Nanobody mutations at the interface with PTS sugar transporter subunit IIB

The target is PTS sugar transporter subunit IIB: MLKVVTVCGMGVGTSLIMKMTVEKALERIDVKANVEHWDMGTVESQSADLIVTTRDFEKNFKDREDVVFLDNPVDEESAEEKLRIYFEERE

The starting nanobody, numbered sequentially rather than by an antibody scheme: QVQLVETGGGLVQAGGSLRLSCAASGNTSGIAAYGWFRQAPGKQRELVAAIDNDDLAFYADSVKGRFTISRDNTKGSVYLQMNSLKPEDTAVYYCAAFQEISRSTSETYWGRGTQVTVSS

This is the structural model for those sequences.
């Protein structure tokens, strides 16, 4: 089971909002995953298969290939498109 | 447990406005965000607006500029002001609360929903 994590430094509330959006987007593209909300410290110390975060943290993840950036935490269609591209590029 | 009760739905003509209210009660400690979802007949439930515990609000593109989410922390209430309503906004609207249980676990609570019908 893939582990996808949502991370936002604005607070746990936004990470939870993104979790719901990401869960829906993954369902729409038929990717089975366990989605968790994490803080930045957890990301630095533990492993996930994919990190989803906001553009504000682009610098923190610049050297990583396992990251997708959302512009709008509630936009399920935009998240679906970005995640579809991500997984298609890795087939 | 958290209980959510939505009010304010109804029938309105296109171009009209409605204001939805959501009253939260029960063990509301640990709620980090609220959301408004909607579900039209034959469609999946979709997130249309969310607000976090710092009052930062987010909107789906389909409602941006027309809907405003807000909350009154002192009353434990969440609101959705819906302006310039269109027939495609017709749906059952659900209030949701996102509660952090632990560092990596959360719980989502749902209201029973309120019907919004926009006639042309």
């Amino acid at each position: 089971m893939l582990k996808v994590v949502t991370v936002c430094g604005m607070g746990v509330g936004t990470s939870l909002i993104m979790k719901m959006t990401v869960e829906k987007a993954l369902e729409r593209i038929d990717v089975k995953a366990n989605v968790e909300h994490w803080d930045m410290g957890t990301v630095e110390s533990q492993s996930a298969d994919l990190i989803v975060t906001t553009r504000d943290f682009e610098k923190n993840f610049k050297d990583r290939e396992d990251v997708v950036f959302l512009d709008n935490p509630v936009d399920e269609e935009s998240a679906e498109e970005k995640l579809r591209i991500y997984f298609e590029e890795r087939e | 447990q958290v209980q959510l009760v939505e009010t304010g739905g109804g029938l309105v003509q296109a171009g009209g406005s409605l204001r939805l209210s959501c009253a939260a009660s029960g063990n509301t400690s640990g709620i980090a965000a609220y959301g408004w979802f909607r579900q039209a007949p034959g469609k999946q439930r979709e997130l249309v607006a969310a607000i976090d515990n710092d009052d930062l609000a987010f909107y789906a593109d389909s409602v941006k500029g027309r809907f405003t989410i807000s909350r009154d922390n002192t009353k434990g209430s969440v609101y959705l002001q819906m302006n310039s309503l269109k027939p495609e906004d017709t749906a059952v609207y659900y209030c949701a609360a996102f509660q952090e249980i632990s560092r990596s676990t959360s719980e989502t609570y749902w209201g029973r929903g309120t019907q919004v019908t926009v006639s042309s």

Every structure and outcome here comes from computer prediction, and none from a laboratory measurement.

1. What does A50L, written here as A50->L, do together with T108->N? The modelled interface deteriorates, so the starting design remains the current lead. In CDR2, leucine keeps alanine's contact with target I17 and reaches target V74, while position 108 in CDR3 only grazes target M20 either way. CDR3 gains backbone hydrogen bonds, but binder F98 leaves target L16 and binder S106 loses its hydrogen bond to target K19, which may outweigh the additions.

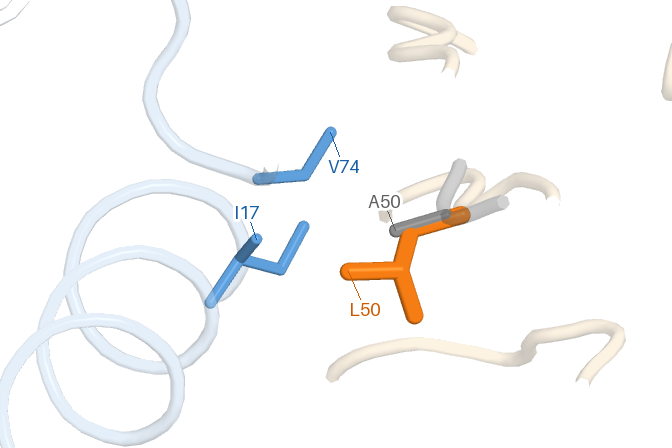
A50->L beside target I17 and V74, with the old side chain gray, the new one orange and target residues blue. Dashes in these pictures mark polar contacts in a single prediction; the description keeps to bonds found in a majority of the models.

2. How does A32->H/D52->L fare? Predicted binding is weaker. Histidine in CDR1 adds target L16 to an existing contact with target V12. In CDR2, leucine rests against target G13 and T14 but cannot make aspartate's hydrogen bond to the threonine, and binder F58 loses target T14 and I17. Extra packing seems a poor substitute for these contacts.

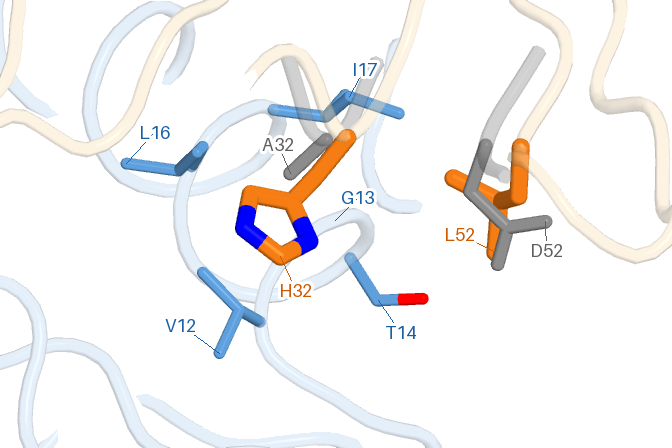
A32->H/D52->L with target V12, G13, T14, L16 and I17.

3. What comes of F98->L/E100->D/R103->G, all in CDR3? The modelled interface improves, and this variant becomes the current lead. Leucine still covers target L16, I17 and M20, and aspartate keeps both the contact with target V12 and the hydrogen bond to target H37. Glycine gives up arginine's links to target H37 and D39, including a salt bridge. Framework residues F37 and W110 now reach target M20, perhaps because smaller side chains let the binder settle closer, though no single mutation can be credited.

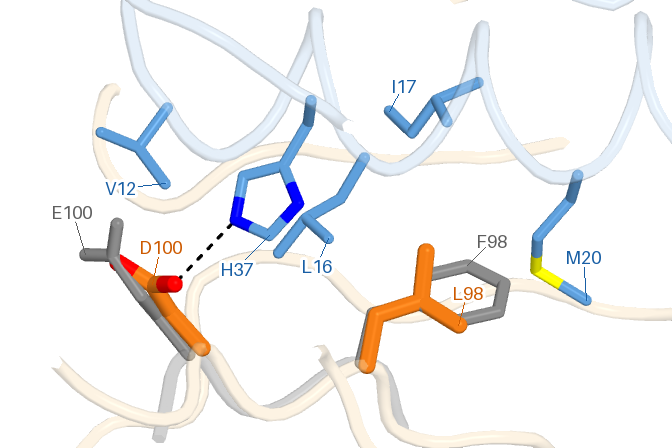
F98->L/E100->D among target V12, L16, I17, M20 and H37.

4. What happens with D52->L/D54->Q in CDR2? Predicted binding is greatly reduced, and no reliable binding geometry emerges. In the current lead, D52 hydrogen-bonds to target T14, whereas D54 only brushes target M10. Losing that bond is a plausible cause, but there are no new contacts to inspect.

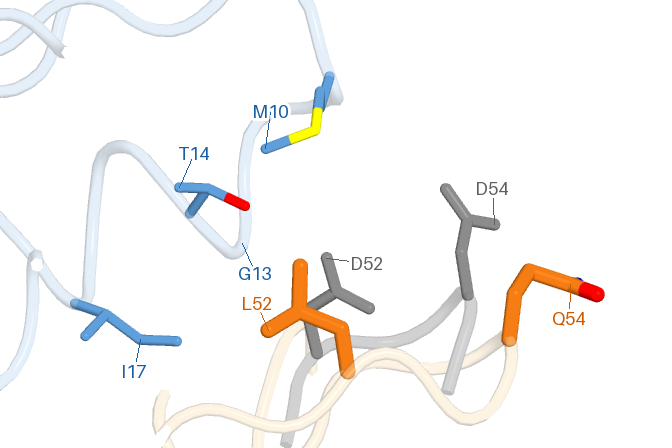
D52->L/D54->Q with target M10, G13, T14 and I17.

5. Does D100->S/S106->G help or hurt? It is expected to hurt. Serine at 100 loses the hydrogen bond to target H37 and only skims target V12 and L16, while glycine at 106 has no hydroxyl to offer target K19. Binder T105 moves against that lysine, apparently without making up for the lost bonds, and binder F58 slips off target I17.

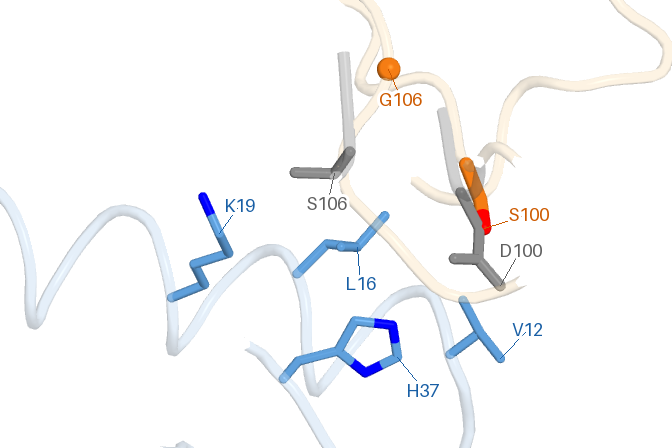
D100->S/S106->G near target V12, L16, K19 and H37.

6. What is the effect of L56->R/S102->G? Predicted binding is stronger, and both mutations join the current lead. Arginine in CDR2 lies against target M10 as leucine did, and position 102 in CDR3 has no lasting target contact before or after. The contacts do not explain this gain.

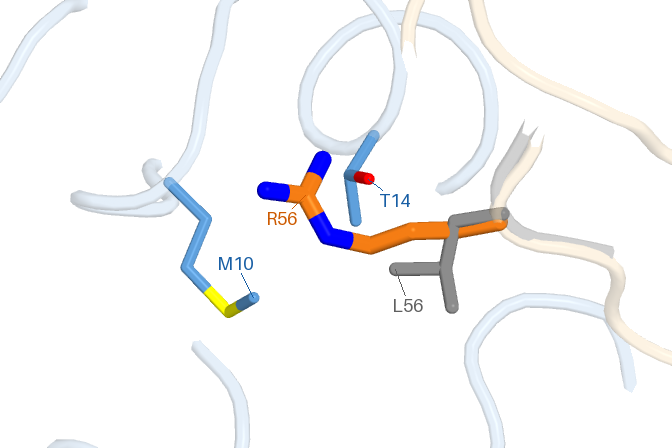
L56->R beside target M10 and T14.

7. Where does R56->G/Y59->E/D100->A take the design? To a large predicted loss, with no dependable placement on the target. Glycine removes the side chain that met target M10, and alanine cannot hydrogen-bond to target H37 as aspartate did. Binder Y59 in CDR2 had a backbone hydrogen bond with target N72, whose fate is unknown. Any of the three mutations could contribute.

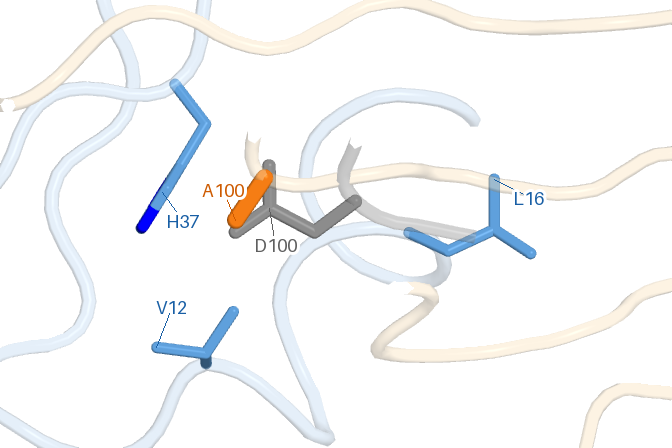
D100->A with target V12, L16 and H37.

8. How does the interface respond to L98->I/S106->A? Predicted binding is reduced. Isoleucine, which branches nearer the backbone, holds target L16 and M20 but misses I17, and alanine drops the hydrogen bond to target K19. The binder also loses the bond from D100 to target H37 and W110's contact with target M20. New bonds from framework D61 to target N72 and D75 seem not to compensate.

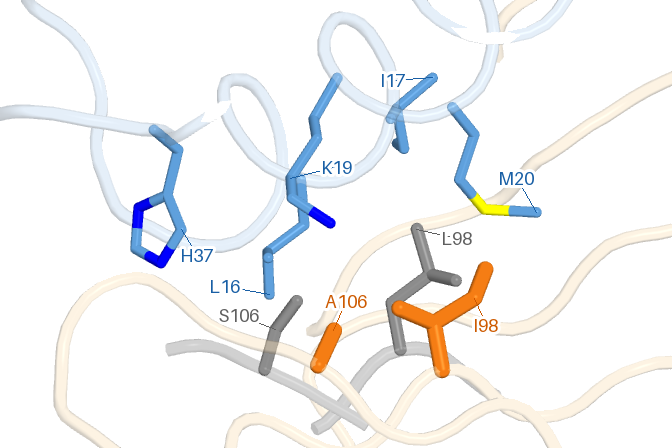
L98->I/S106->A among target L16, I17, K19, M20 and H37.

9. What about F58->V/T105->Y? The modelled interface deteriorates sharply, leaving no trustworthy arrangement. In the current lead, F58 in CDR2 spans target T14, I17, P73 and V74, a largely hydrophobic patch that valine is probably too small to cover. Binder T105 hardly meets target H37, though a bulky tyrosine there could also interfere.

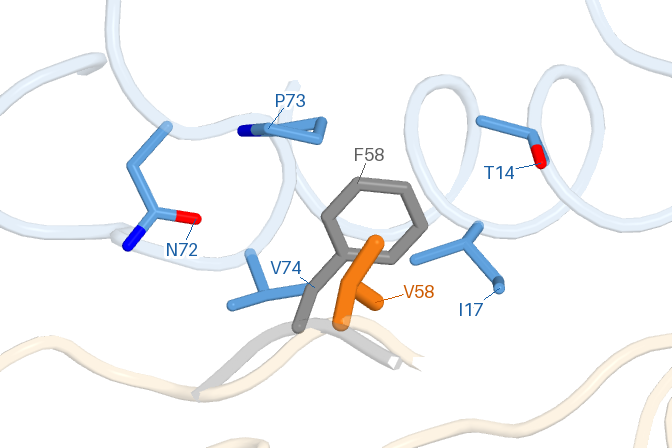
F58->V with target T14, I17, N72, P73 and V74.

10. What does I51->D/T105->A bring? A predicted loss. Position 51 in CDR2 stays at the fringe of target I17, and position 105 at the fringe of target H37. In the framework, Q44 gains a hydrogen bond to target K24 while L47 loses a backbone bond with target E76. A charge at 51 might unsettle CDR2, but the direct contacts explain little.

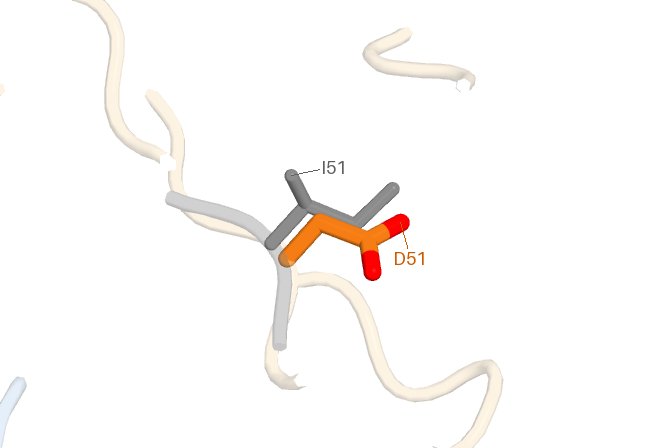
I51->D, with no target residue near enough to be drawn.

11. How does D52->T/S106->Q turn out? Predicted binding is much weaker. Threonine still meets target G13 but makes no hydrogen bond to target T14, and glutamine lies along target L16 and K19 without serine's bond to the lysine. Binder D100 also loses its bond to target H37. Both replacements are polar, which suggests that length and geometry matter as well as polarity.

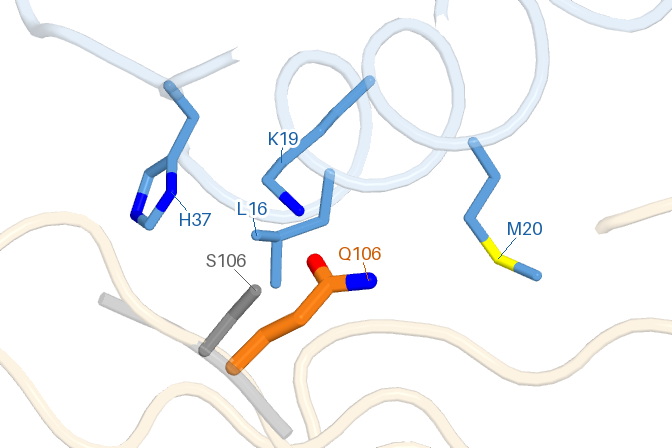
S106->Q near target L16, K19, M20 and H37.

12. What follows from I51->L/R56->Y/D100->E? The modelled interface deteriorates. Position 51 remains marginal to target I17, and tyrosine takes over the contact with target M10. Glutamate keeps target V12 but loses the hydrogen bond to target H37, which gains a backbone bond with binder S104. Glutamate did bond to that histidine in the starting design, so its fit may depend on the surrounding loop.

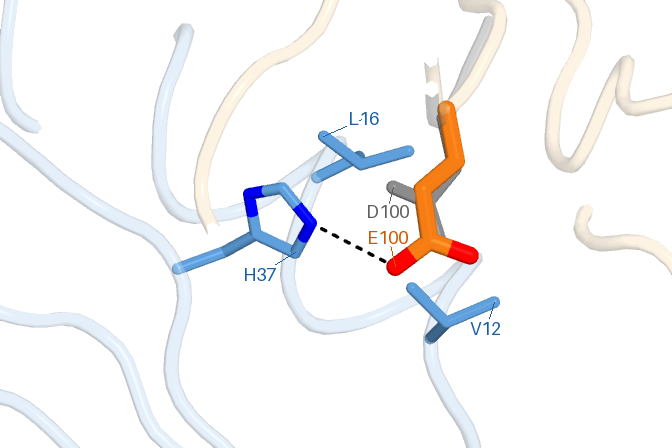
D100->E beside target V12, L16 and H37.

13. What does A50->L/T108->S do to the current lead? Predicted binding falls steeply, and the nanobody cannot be placed with confidence. Binder A50 sat against target I17, while T108 scarcely reached target M20. Both variants carrying A50->L have lost ground, hinting at limited room there, although neither isolates it.

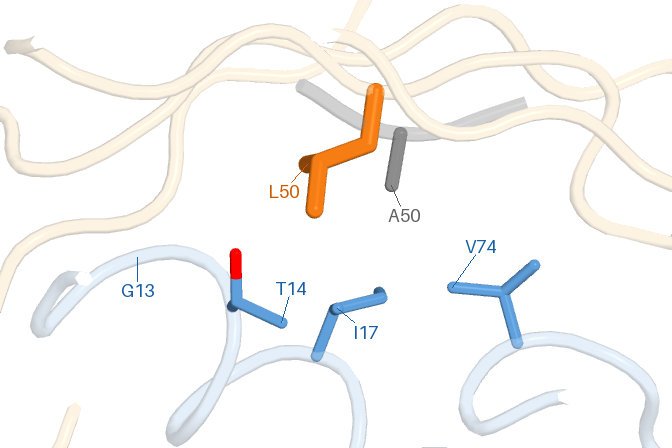
A50->L with target G13, T14, I17 and V74.

14. And I51->L/R56->G, both in CDR2? This is a large predicted loss, with no well-defined complex. Binder I51 had only a glancing contact with target I17, whereas R56 leaned on target M10. Glycine removes that side chain and may loosen the loop, but a contribution from I51->L cannot be excluded.

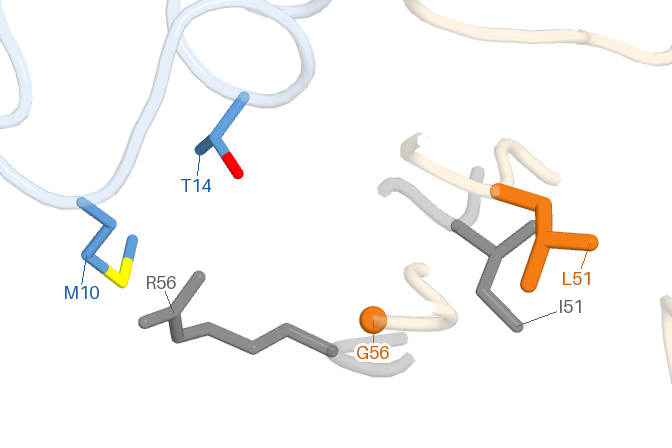
I51->L/R56->G near target M10 and T14.

15. What happens with S29->F/S104->G? Predicted binding is improved, making this the current lead. Position 29 in CDR1 has no stable target contact in either form. Serine at 104 only skirted target E36, H37 and W38, whereas glycine forms backbone hydrogen bonds with target K19 and H37, including a main-chain pairing with the histidine. Binder S106 gains target L16, while A33 and R56 let go of target G13 and M10, respectively. Glycine's flexibility plausibly lets CDR3 align with the target strand, though the two mutations are not tested apart.

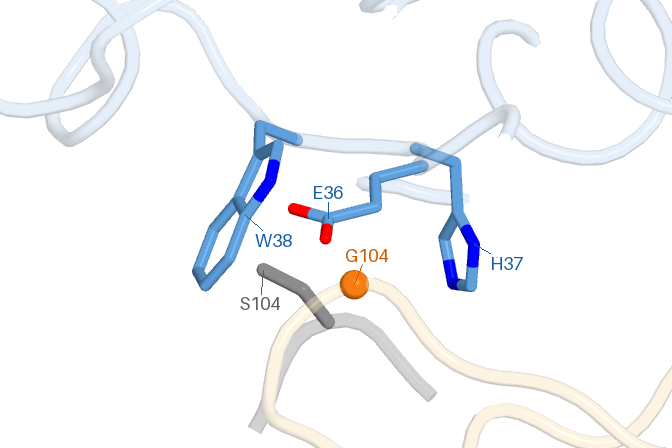
S104->G beside target E36, H37 and W38.

16. How does I101->L/T105->S compare? Predicted binding is essentially unchanged, and the current lead stays. Neither residue at 101 engages the target steadily, and serine at 105 brushes target K19 and H37 just as threonine did. These peripheral CDR3 positions appear to tolerate conservative swaps.

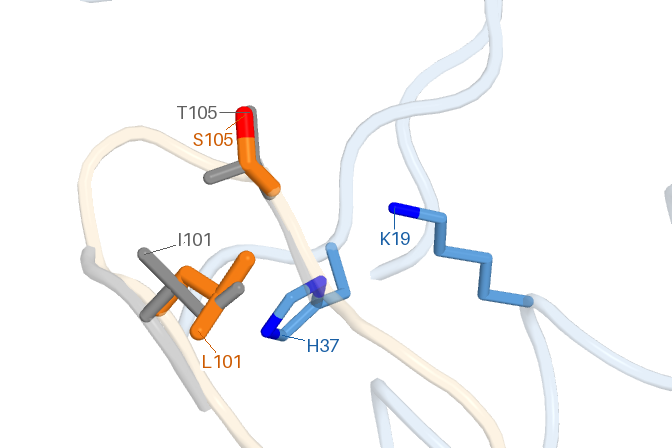
I101->L/T105->S with target K19 and H37.

17. What is the result of A50->G/Y59->G/D100->S? The modelled interface holds about level, and the mutations are not kept. Glycine at 50 loosens the contact with target I17, while glycine at 59 preserves the backbone bond with target N72. Serine gives up target V12 but this time retains the hydrogen bond to target H37. That bond, with new ones from binder D61 to target N72 and D75, may offset the lost packing.

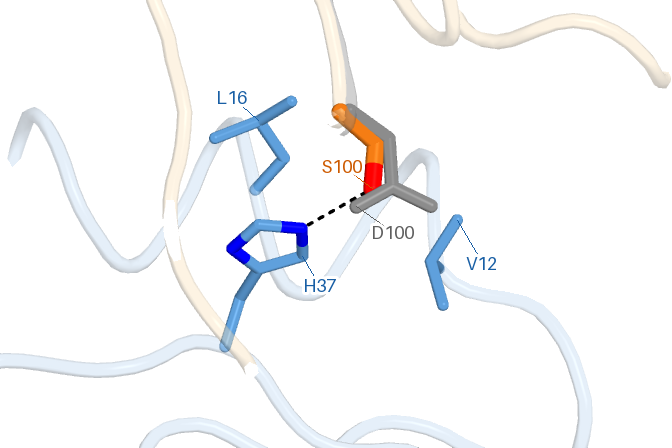
D100->S near target V12, L16 and H37.

18. Does Y59->N/D100->F help or hurt? It is expected to hurt badly. Asparagine preserves the backbone bond with target N72. Phenylalanine presses against target V12 and H37 but cannot replace aspartate's hydrogen bond. Binder L98 loses target I17, and binder G104 and S106 lose their bonds to target K19, suggesting that the ring displaces CDR3.

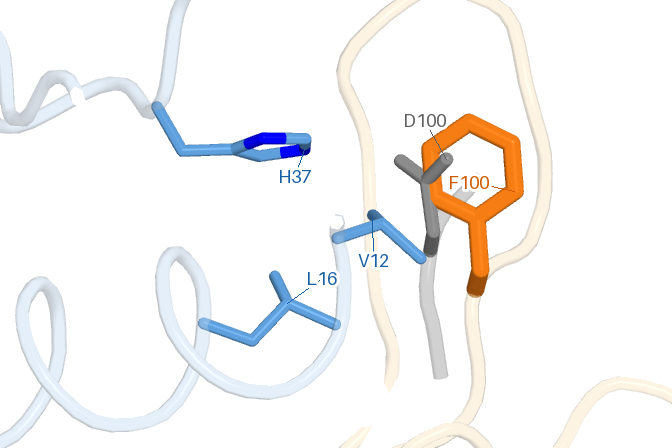
D100->F with target V12, L16 and H37.

The best design overall is variant 15, which carries S29->F/L56->R/F98->L/E100->D/S102->G/R103->G/S104->G and has far stronger predicted binding than the start: QVQLVETGGGLVQAGGSLRLSCAASGNTFGIAAYGWFRQAPGKQRELVAAIDNDDRAFYADSVKGRFTISRDNTKGSVYLQMNSLKPEDTAVYYCAALQDIGGGTSETYWGRGTQVTVSS

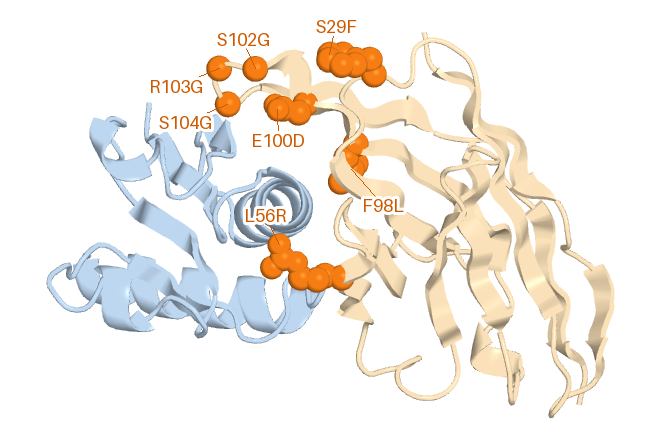
The whole final complex, with the target pale blue, the binder pale orange and side chains that differ from the start as orange spheres.

What, then, does this target want from a binder? The predictions favor hydrophobic cover for its helical residues L16, I17 and M20. Binder L98 spans all three, supported by small alanines at 33 and 50 on target I17 and by aromatic F37 and W110 on target M20. The ring of binder F58 extends that cover to target P73 and V74.

Around this core, the predictions favor short polar side chains: binder D52 for target T14, S106 for target K19, and D100 for target H37, where serine serves in one setting. They also favor a glycine-rich CDR3 whose backbone at 104 pairs with target H37. Position 59 keeps its backbone bond with target N72 across quite different side chains.

Because the mutations come in groups, the cautions are inferences. The predictions disfavor leucine at 50, glycine at 56, a smaller residue at 58, isoleucine at 98, an aromatic ring at 100, and trading the hydrogen bonds at 52, 100 or 106 for packing alone.